# A nanobody against a loop and strand surface of pullulanase

The surface covered by this nanobody, on a pullulanase from Bacillales, consisted of a loop bearing several hydrophobic side chains and a set of neighbouring strands on which charged and nonpolar residues lay together. All structures and binding effects described here were computed rather than measured, and they may be mistaken.

Target sequence: MLNFTSYTVDQIKDAFGILSGQRYEFMIDVEVEEDDELYTENGLYIRTLYLVDEEKTGILKYELIEKVTNRYIELELEEDELQAVESFCKEHVQDGAVK

Starting nanobody: EVQLVESGGGLVQPGGSLTLSCAASGFTSSDGDAAWYRQAPGKKRELVAGIFHLDVTVYDDSVKGRFTISRDNAKNSVYLQMNSLRAEDTAVYYCARAEKLGKNVFRIVWGQGTLVTVSS

Predicted structure:
Amino acid sequence: MLNFTSYTVDQIKDAFGILSGQRYEFMIDVEVEEDDELYTENGLYIRTLYLVDEEKTGILKYELIEKVTNRYIELELEEDELQAVESFCKEHVQDGAVK
Amino acid sequence: EVQLVESGGGLVQPGGSLTLSCAASGFTSSDGDAAWYRQAPGKKRELVAGIFHLDVTVYDDSVKGRFTISRDNAKNSVYLQMNSLRAEDTAVYYCARAEKLGKNVFRIVWGQGTLVTVSS
Repeated sequence: MLNFTSYTVDQIKDAFGILSGQRYEFMIDVEVEEDDELYTENGLYIRTLYLVDEEKTGILKYELIEKVTNRYIELELEEDELQAVESFCKEHVQDGAVK
Repeated sequence: EVQLVESGGGLVQPGGSLTLSCAASGFTSSDGDAAWYRQAPGKKRELVAGIFHLDVTVYDDSVKGRFTISRDNAKNSVYLQMNSLRAEDTAVYYCARAEKLGKNVFRIVWGQGTLVTVSS
């Protein structure tokens, strides 16, 4: 079970003007129980690239990163965990909109 | 001070392969977007492939399945693997990379170009 404790979100501009839609980078601090396979003593955050587009909206890519070391954790989120991250991103994406 | 140097162009027969390399120097950041463009004689410069945040990639339809863009952040380099080359791929290929100047403020730095000729 992922517990989302804090986050940042920023809109990512395409420097070349090639990609359609609006992209957002989330950094989501997450806590898990000590018996969870994702558990790390240093803590965990999820770096997520989230797309908002007329034809589709959702997660493009994500990375699991150990805090302090900034090392990638080579595990995958379960389907229910990924849906939780997507719902979190959908709920908070407007906080990153540039006006 | 900021420079991009392409290499790997040359003469190749149809169906052949080439790998283009783009080495960057002088950039303050290694995580900028990058792209390959090409320009054939008498035509506009056109996008070939791009690589973006979290290694999201994009390809022109004419090269999908034949070309692969990649990068090596440790070497500050971007690559274009070109397979199954055709005569219509003949062009000068340009590497381009975004230099971040501020939040959502970029400039595009271009290399000098490397010629690829596909001819029997």

Residues are numbered sequentially along each chain, not by an antibody scheme. At the outset, the target's loop residue F16 lay against binder residues D33, A35, Y37, F52, A96 and I108. In CDR2, H53 and L54 met the target's strands, while in CDR3, K103 formed a salt bridge with target D10. Each design was made from the best one so far, called the reference, and compared with it.

## CDR3 at the loop and CDR2 at the strands

When A98I+F106D was engineered into the starting binder, the target was predicted to find it a looser partner. In CDR3, A98 had grazed target A15 and F16, and F106 had rested on A15. The design could not be placed reliably, so crowding by isoleucine and an unpaired charge on aspartate both remained possible causes.

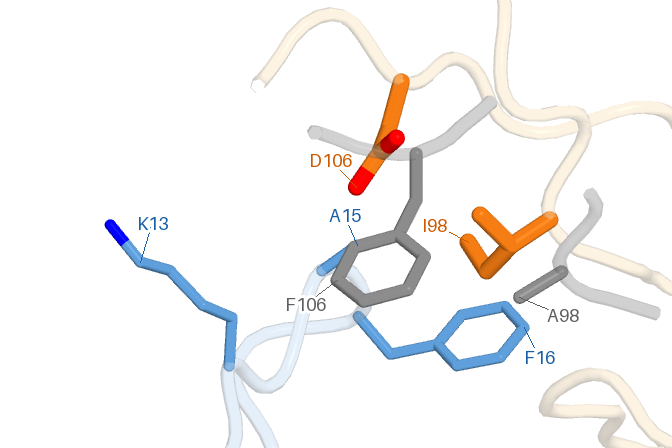
A98I+F106D near target K13, A15 and F16, with old side chains in gray, new ones in orange and target residues in blue. Here and below, any dashes link polar atoms that lie close in one sampled model; the text follows the consensus of the predictions, so the two can differ.

With L54Y+R97W, predicted binding stayed roughly put, and the reference was retained. Tyrosine kept the leucine's packing on target R47, L49 and K61, but exchanged a backbone hydrogen bond to K61 for a hydrogen bond to E25. Binder H53 lost its own hold on E25, perhaps offsetting any gain. Position 97 in CDR3 only brushed target F16 with either side chain.

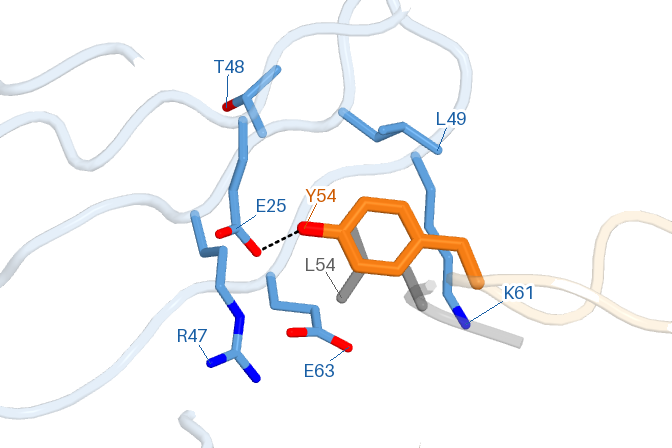
L54Y among target E25, R47, L49 and K61.

H53I+L54F rendered the modelled binder stickier toward the target, and this design became the reference. Isoleucine gave up the histidine's hydrogen bonds to target E25 and R47 and settled against I12 and L49. Phenylalanine preserved the leucine's contacts and reached further, to target Y62 and E63. Broader nonpolar contact probably helped, although neither swap could be credited alone.

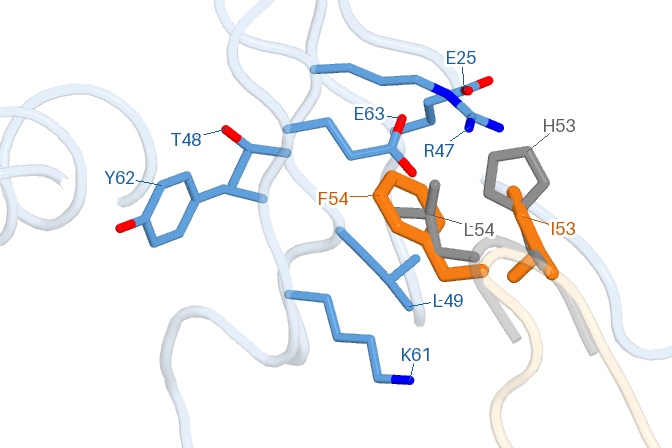
H53I+L54F beside target E25, R47, L49, K61, Y62 and E63.

F54D weakened predicted affinity for the target and was discarded. Where the ring had spread across the strands, aspartate scarcely reached target L49 and K61, and the backbone hydrogen bond disappeared. Although the target's R47 and K61 are positively charged, their long hydrocarbon stems apparently mattered more here as a packing surface.

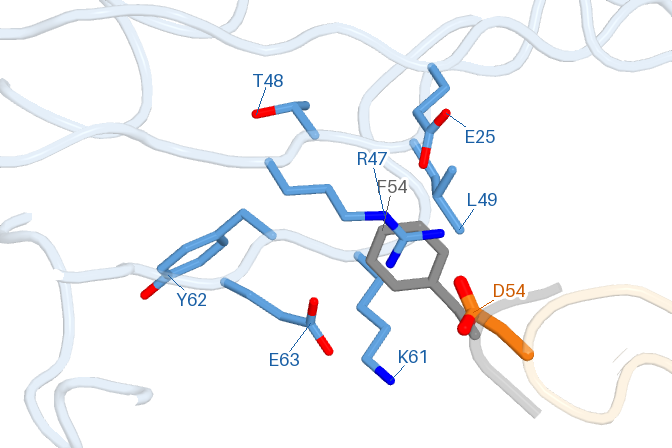
F54D beside target R47, L49, K61 and E63.

With R97F built in, the target was expected to find the binder an essentially unchanged partner. Like the arginine before it, phenylalanine made only glancing contact with target F16, suggesting that this position had little to offer the interface. The swap was not kept.

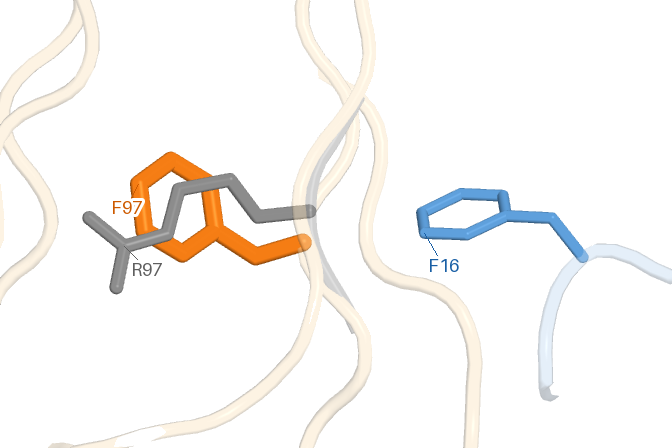
R97F and target F16.

For F54Q+V58L, computed binding went down, and the reference stood. Glutamine held on to target L49 and K61 but lost the ring's other contacts and the backbone hydrogen bond. Elsewhere in CDR2, leucine lay more closely on target I18 and L19 than valine had, and binder D33 gained contact with target A15. The losses at position 54 plausibly outweighed these additions.

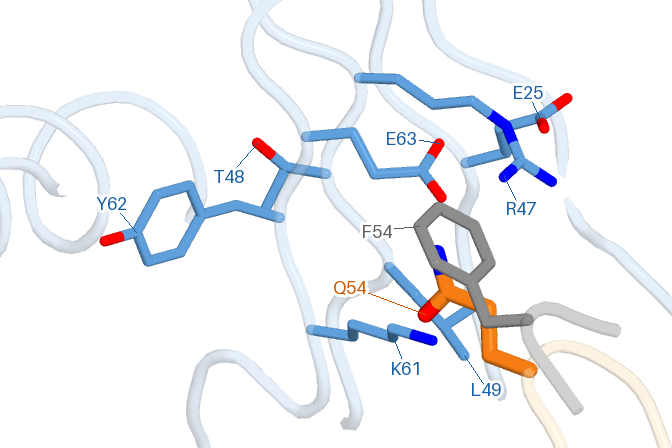
F54Q among target R47, L49, K61 and Y62.

## The surroundings of target A15 and F16

A98G made the binder stickier in the prediction and was carried forward. Glycine, like alanine, only skimmed target A15 and F16, but D33 in CDR1 now lay against target D14 and A15 and hydrogen-bonded to the A15 backbone. The benefit therefore seemed indirect: removing a methyl group may have let the binder settle closer around the target loop.

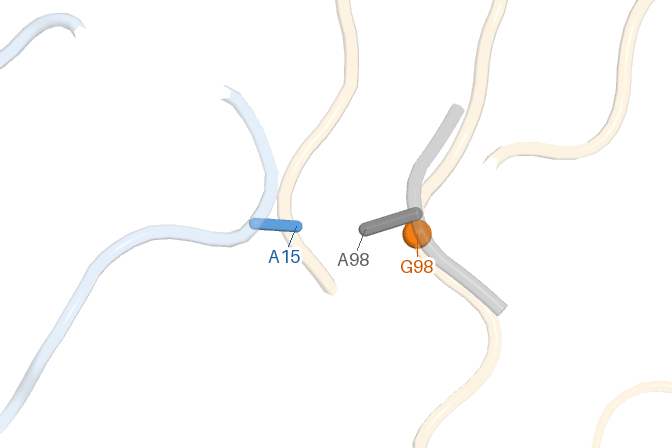
A98G next to target A15.

D31T+I53H improved predicted affinity and gave a new reference. In CDR1, threonine lightly touched target A15, where aspartate had made no steady contact. The restored histidine met target L19 as well as I12 and L49. Binder F54 traded target E63 for E25, binder V56 gained target L19, and binder D33 no longer held its charge close to that of target D14. Reduced repulsion may have contributed, but the two swaps were not tested separately.

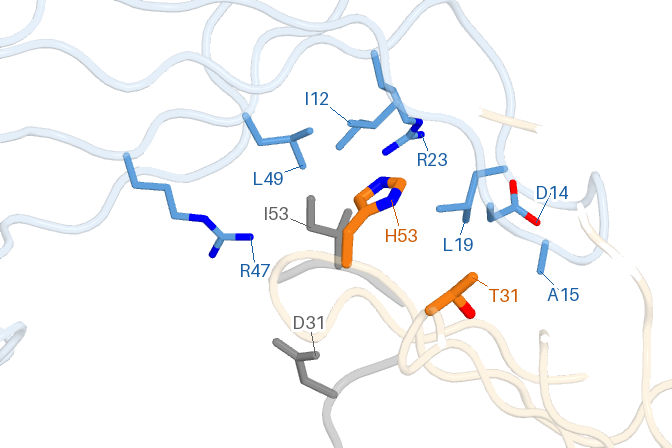
D31T+I53H with target I12, D14, A15, L19 and L49.

Once D33N+V58W was introduced, the target was predicted to find the binder a far looser partner, and the pair was dropped. D33 had lain along target D14, A15 and F16, bonded to the A15 backbone, while V58 had rested on I18. No dependable complex emerged, so altered hydrogen bonding could not be distinguished from the bulk of tryptophan as the cause.

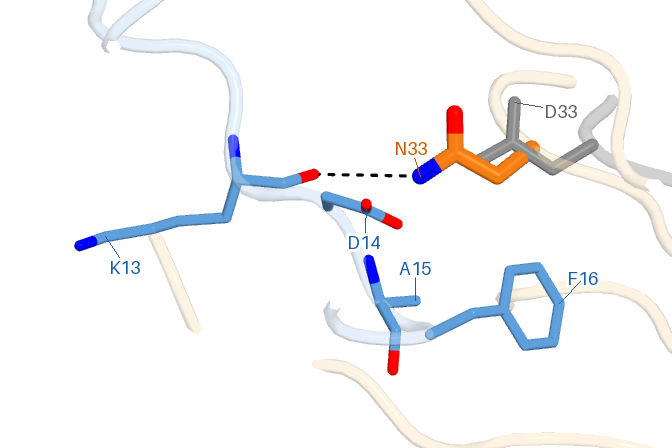
D33N beside target K13, D14, A15 and F16.

With D33L+R97M, modelled binding fell sharply, and neither swap was kept. The binder's placement became uncertain. Because position 97 had tolerated other side chains, suspicion fell mainly on leucine, whose side chain cannot reproduce the aspartate's hydrogen bond to target A15.

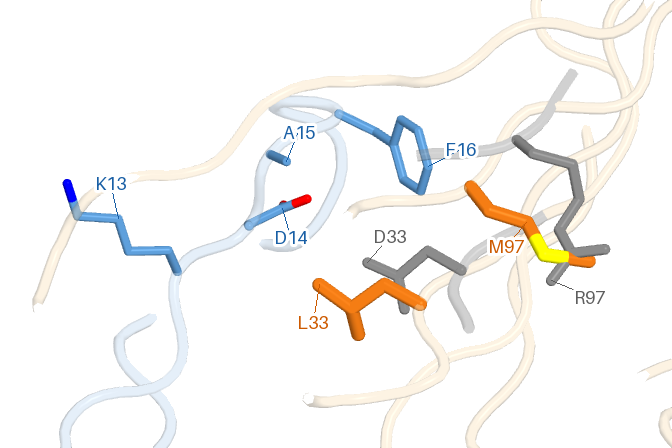
D33L+R97M near target D14, A15 and F16.

F106R+I108W left the binder much less sticky in the prediction and was rejected. In the reference, F106 had covered target K13, D14 and A15, and I108 had met A15 and F16. A charge and a larger ring may have disrupted this CDR3 surface, though there was no trustworthy bound structure to show how.

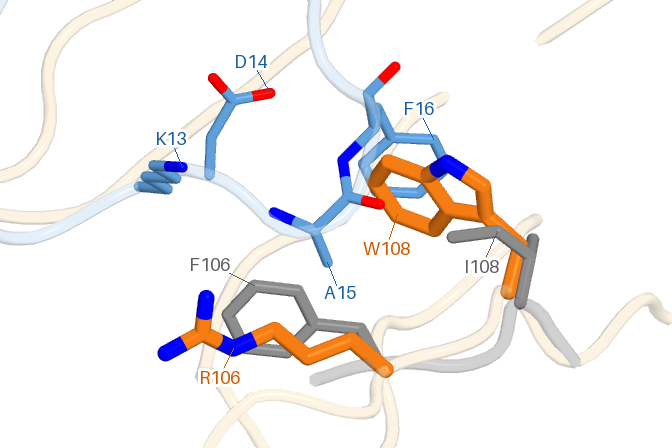
F106R+I108W laid onto the reference pose, with target K13, D14, A15 and F16.

D33V alone greatly weakened predicted affinity and was set aside. No reliable binding geometry remained, and here the loss could be assigned to position 33. Valine is branched and nonpolar, and it probably could neither fit along the target loop as aspartate had nor bond to the A15 backbone.

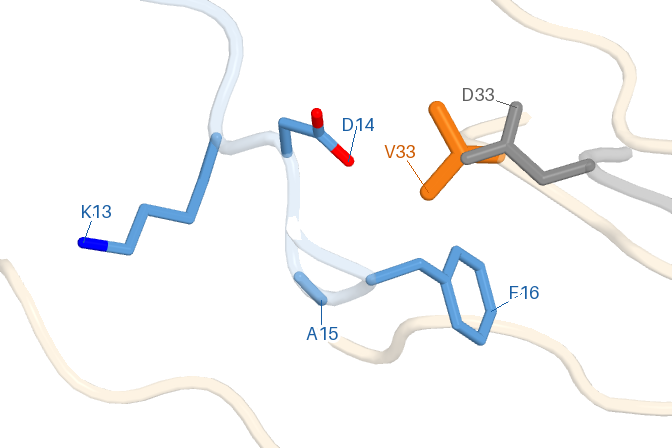
D33V beside target D14, A15 and F16.

Given F52N+I108L, the target was expected to find the binder a much looser partner, so the reference was kept. F52 in CDR2 had spanned target D14, F16, I18 and L19, while I108 had also bordered F16. The new contacts could not be established. Losing the aromatic ring was the larger chemical change, but the different branching of leucine may also have counted.

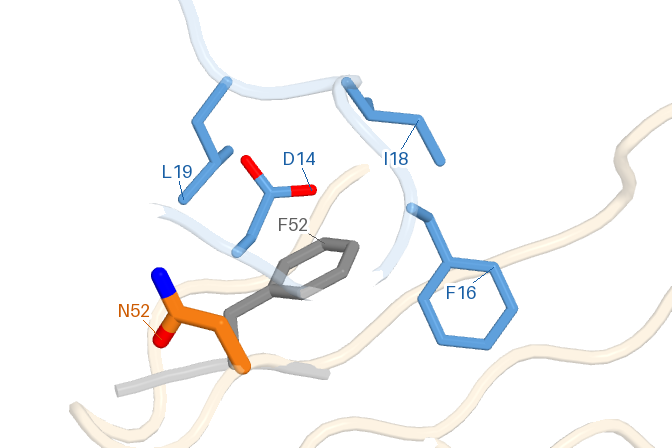
F52N laid onto the reference pose, with target D14, F16, I18 and L19.

For A35G+G98A, predicted binding went down steeply, and the design was abandoned. Glycine at CDR1 position 35 nearly lost the contact that alanine had made with target F16. Position 98 remained at the margin, yet binder D33 stopped packing against target D14 and A15, and binder F52 lost D14. This partly undid the changes seen with A98G, so both swaps may have contributed.

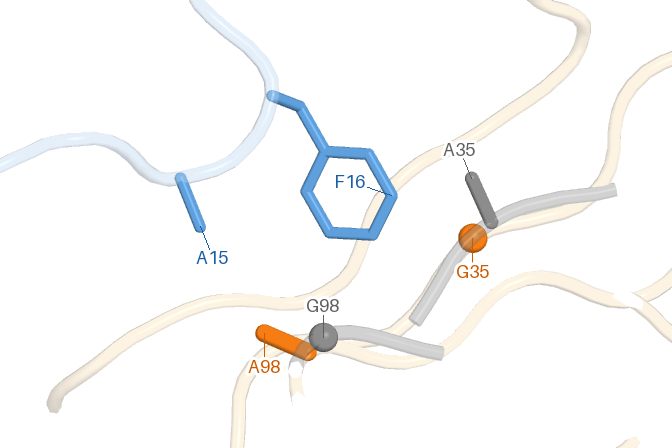
A35G+G98A around target A15 and F16.

## The CDR3 edge near target K13

N104T rendered the modelled binder about as sticky as before and was not adopted. Asparagine had leaned on target K13, whereas threonine found no consistent partner, which suggested that the old contact had been worth little.

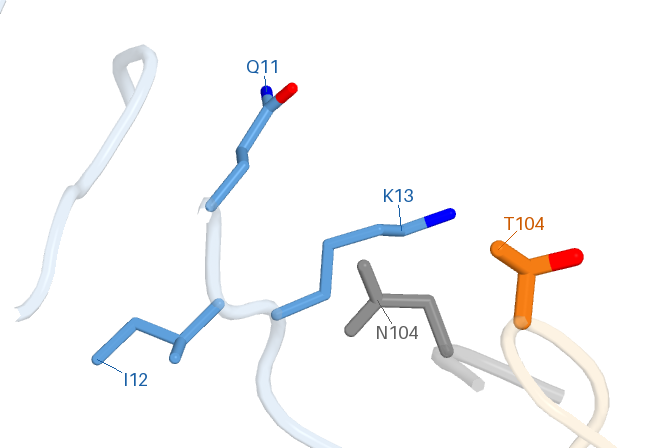
N104T near target Q11, I12 and K13.

N104F improved computed affinity and entered the reference. The ring retained target K13 and added Q11, I12 and V98. A large, flat side chain could apparently cover a patch that asparagine had only partly reached and threonine had missed.

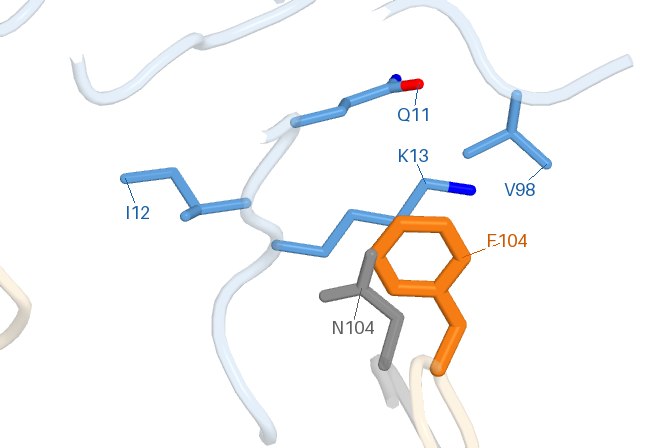
N104F with target Q11, I12, K13 and V98.

## CDR2 across loop and strands

When F52R was engineered in, the target was predicted to find the binder a far looser partner, and the swap was discarded. Phenylalanine had lain on target D14, F16, I18 and L19, while the arginine design had no credible placement. Arginine could in principle pair with D14, but this mostly hydrophobic patch seemed to need a nonpolar partner.

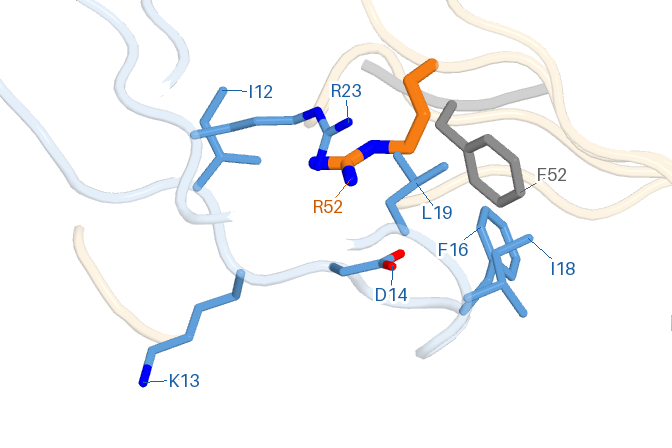
F52R among target D14, F16, I18, L19 and R23.

With F54T, predicted binding dropped severely, leaving the reference in place. Phenylalanine had covered target E25, R47, T48, L49 and K61, whereas threonine reached only L49 and lacked the backbone hydrogen bond to K61. Binder F52 also lost target F16, and binder V56 lost target K61, suggesting that the large side chain had helped to seat CDR2 as a whole.

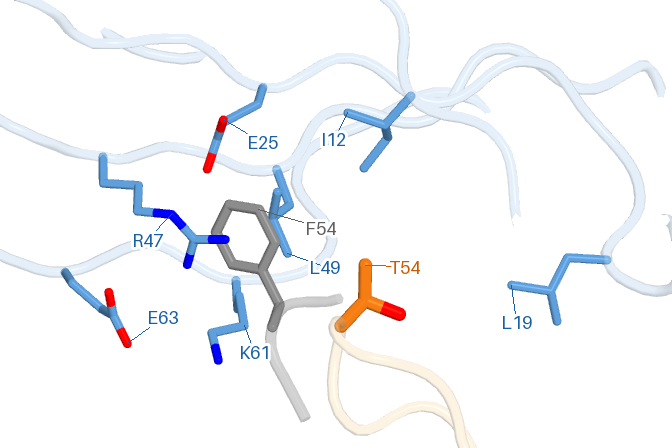
F54T beside target E25, R47, L49 and K61.

## The interface as a whole

The best design carried D31T+L54F+A98G+N104F. It was predicted to bind far better than the starting nanobody, and its interface was modelled with confidence.

Final sequence: EVQLVESGGGLVQPGGSLTLSCAASGFTSSTGDAAWYRQAPGKKRELVAGIFHFDVTVYDDSVKGRFTISRDNAKNSVYLQMNSLRAEDTAVYYCARGEKLGKFVFRIVWGQGTLVTVSS

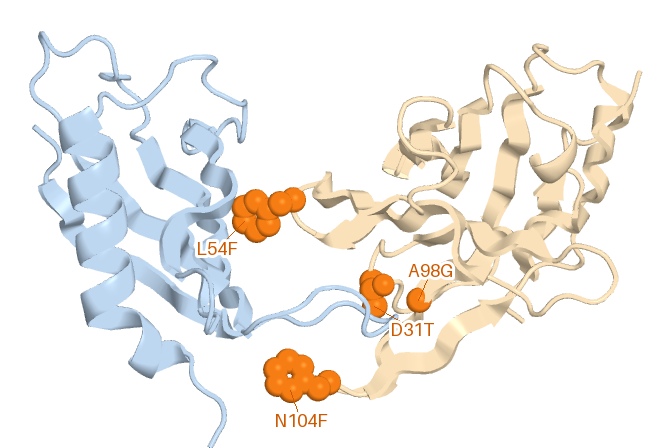
The final complex, with the target in pale blue, the binder in pale orange and side chains that differ from the start as orange spheres.

The predictions favored a binder that enclosed the target loop around F16 with nonpolar and aromatic side chains, supplied by A35, Y37, F52, A96, F106 and I108, while L47, V56 and V58 covered target I18 and L19. Within that arrangement they favored aspartate at binder position 33, bonded to the target's A15 backbone, and glycine at 98. Phenylalanine was preferred at 54, across the strands, and at 104, against target Q11, I12, K13 and V98. Position 97 appeared to matter little.

The predictions argued against nonpolar replacements for binder D33, polar or charged replacements for F52, and small or nonaromatic polar side chains at 54. Swaps at 35, 106 and 108 also warranted caution, although they fared poorly only in pairs and were never isolated. At both 52 and 54, the modelled target favored a broad aromatic face over a charge opposite to its own.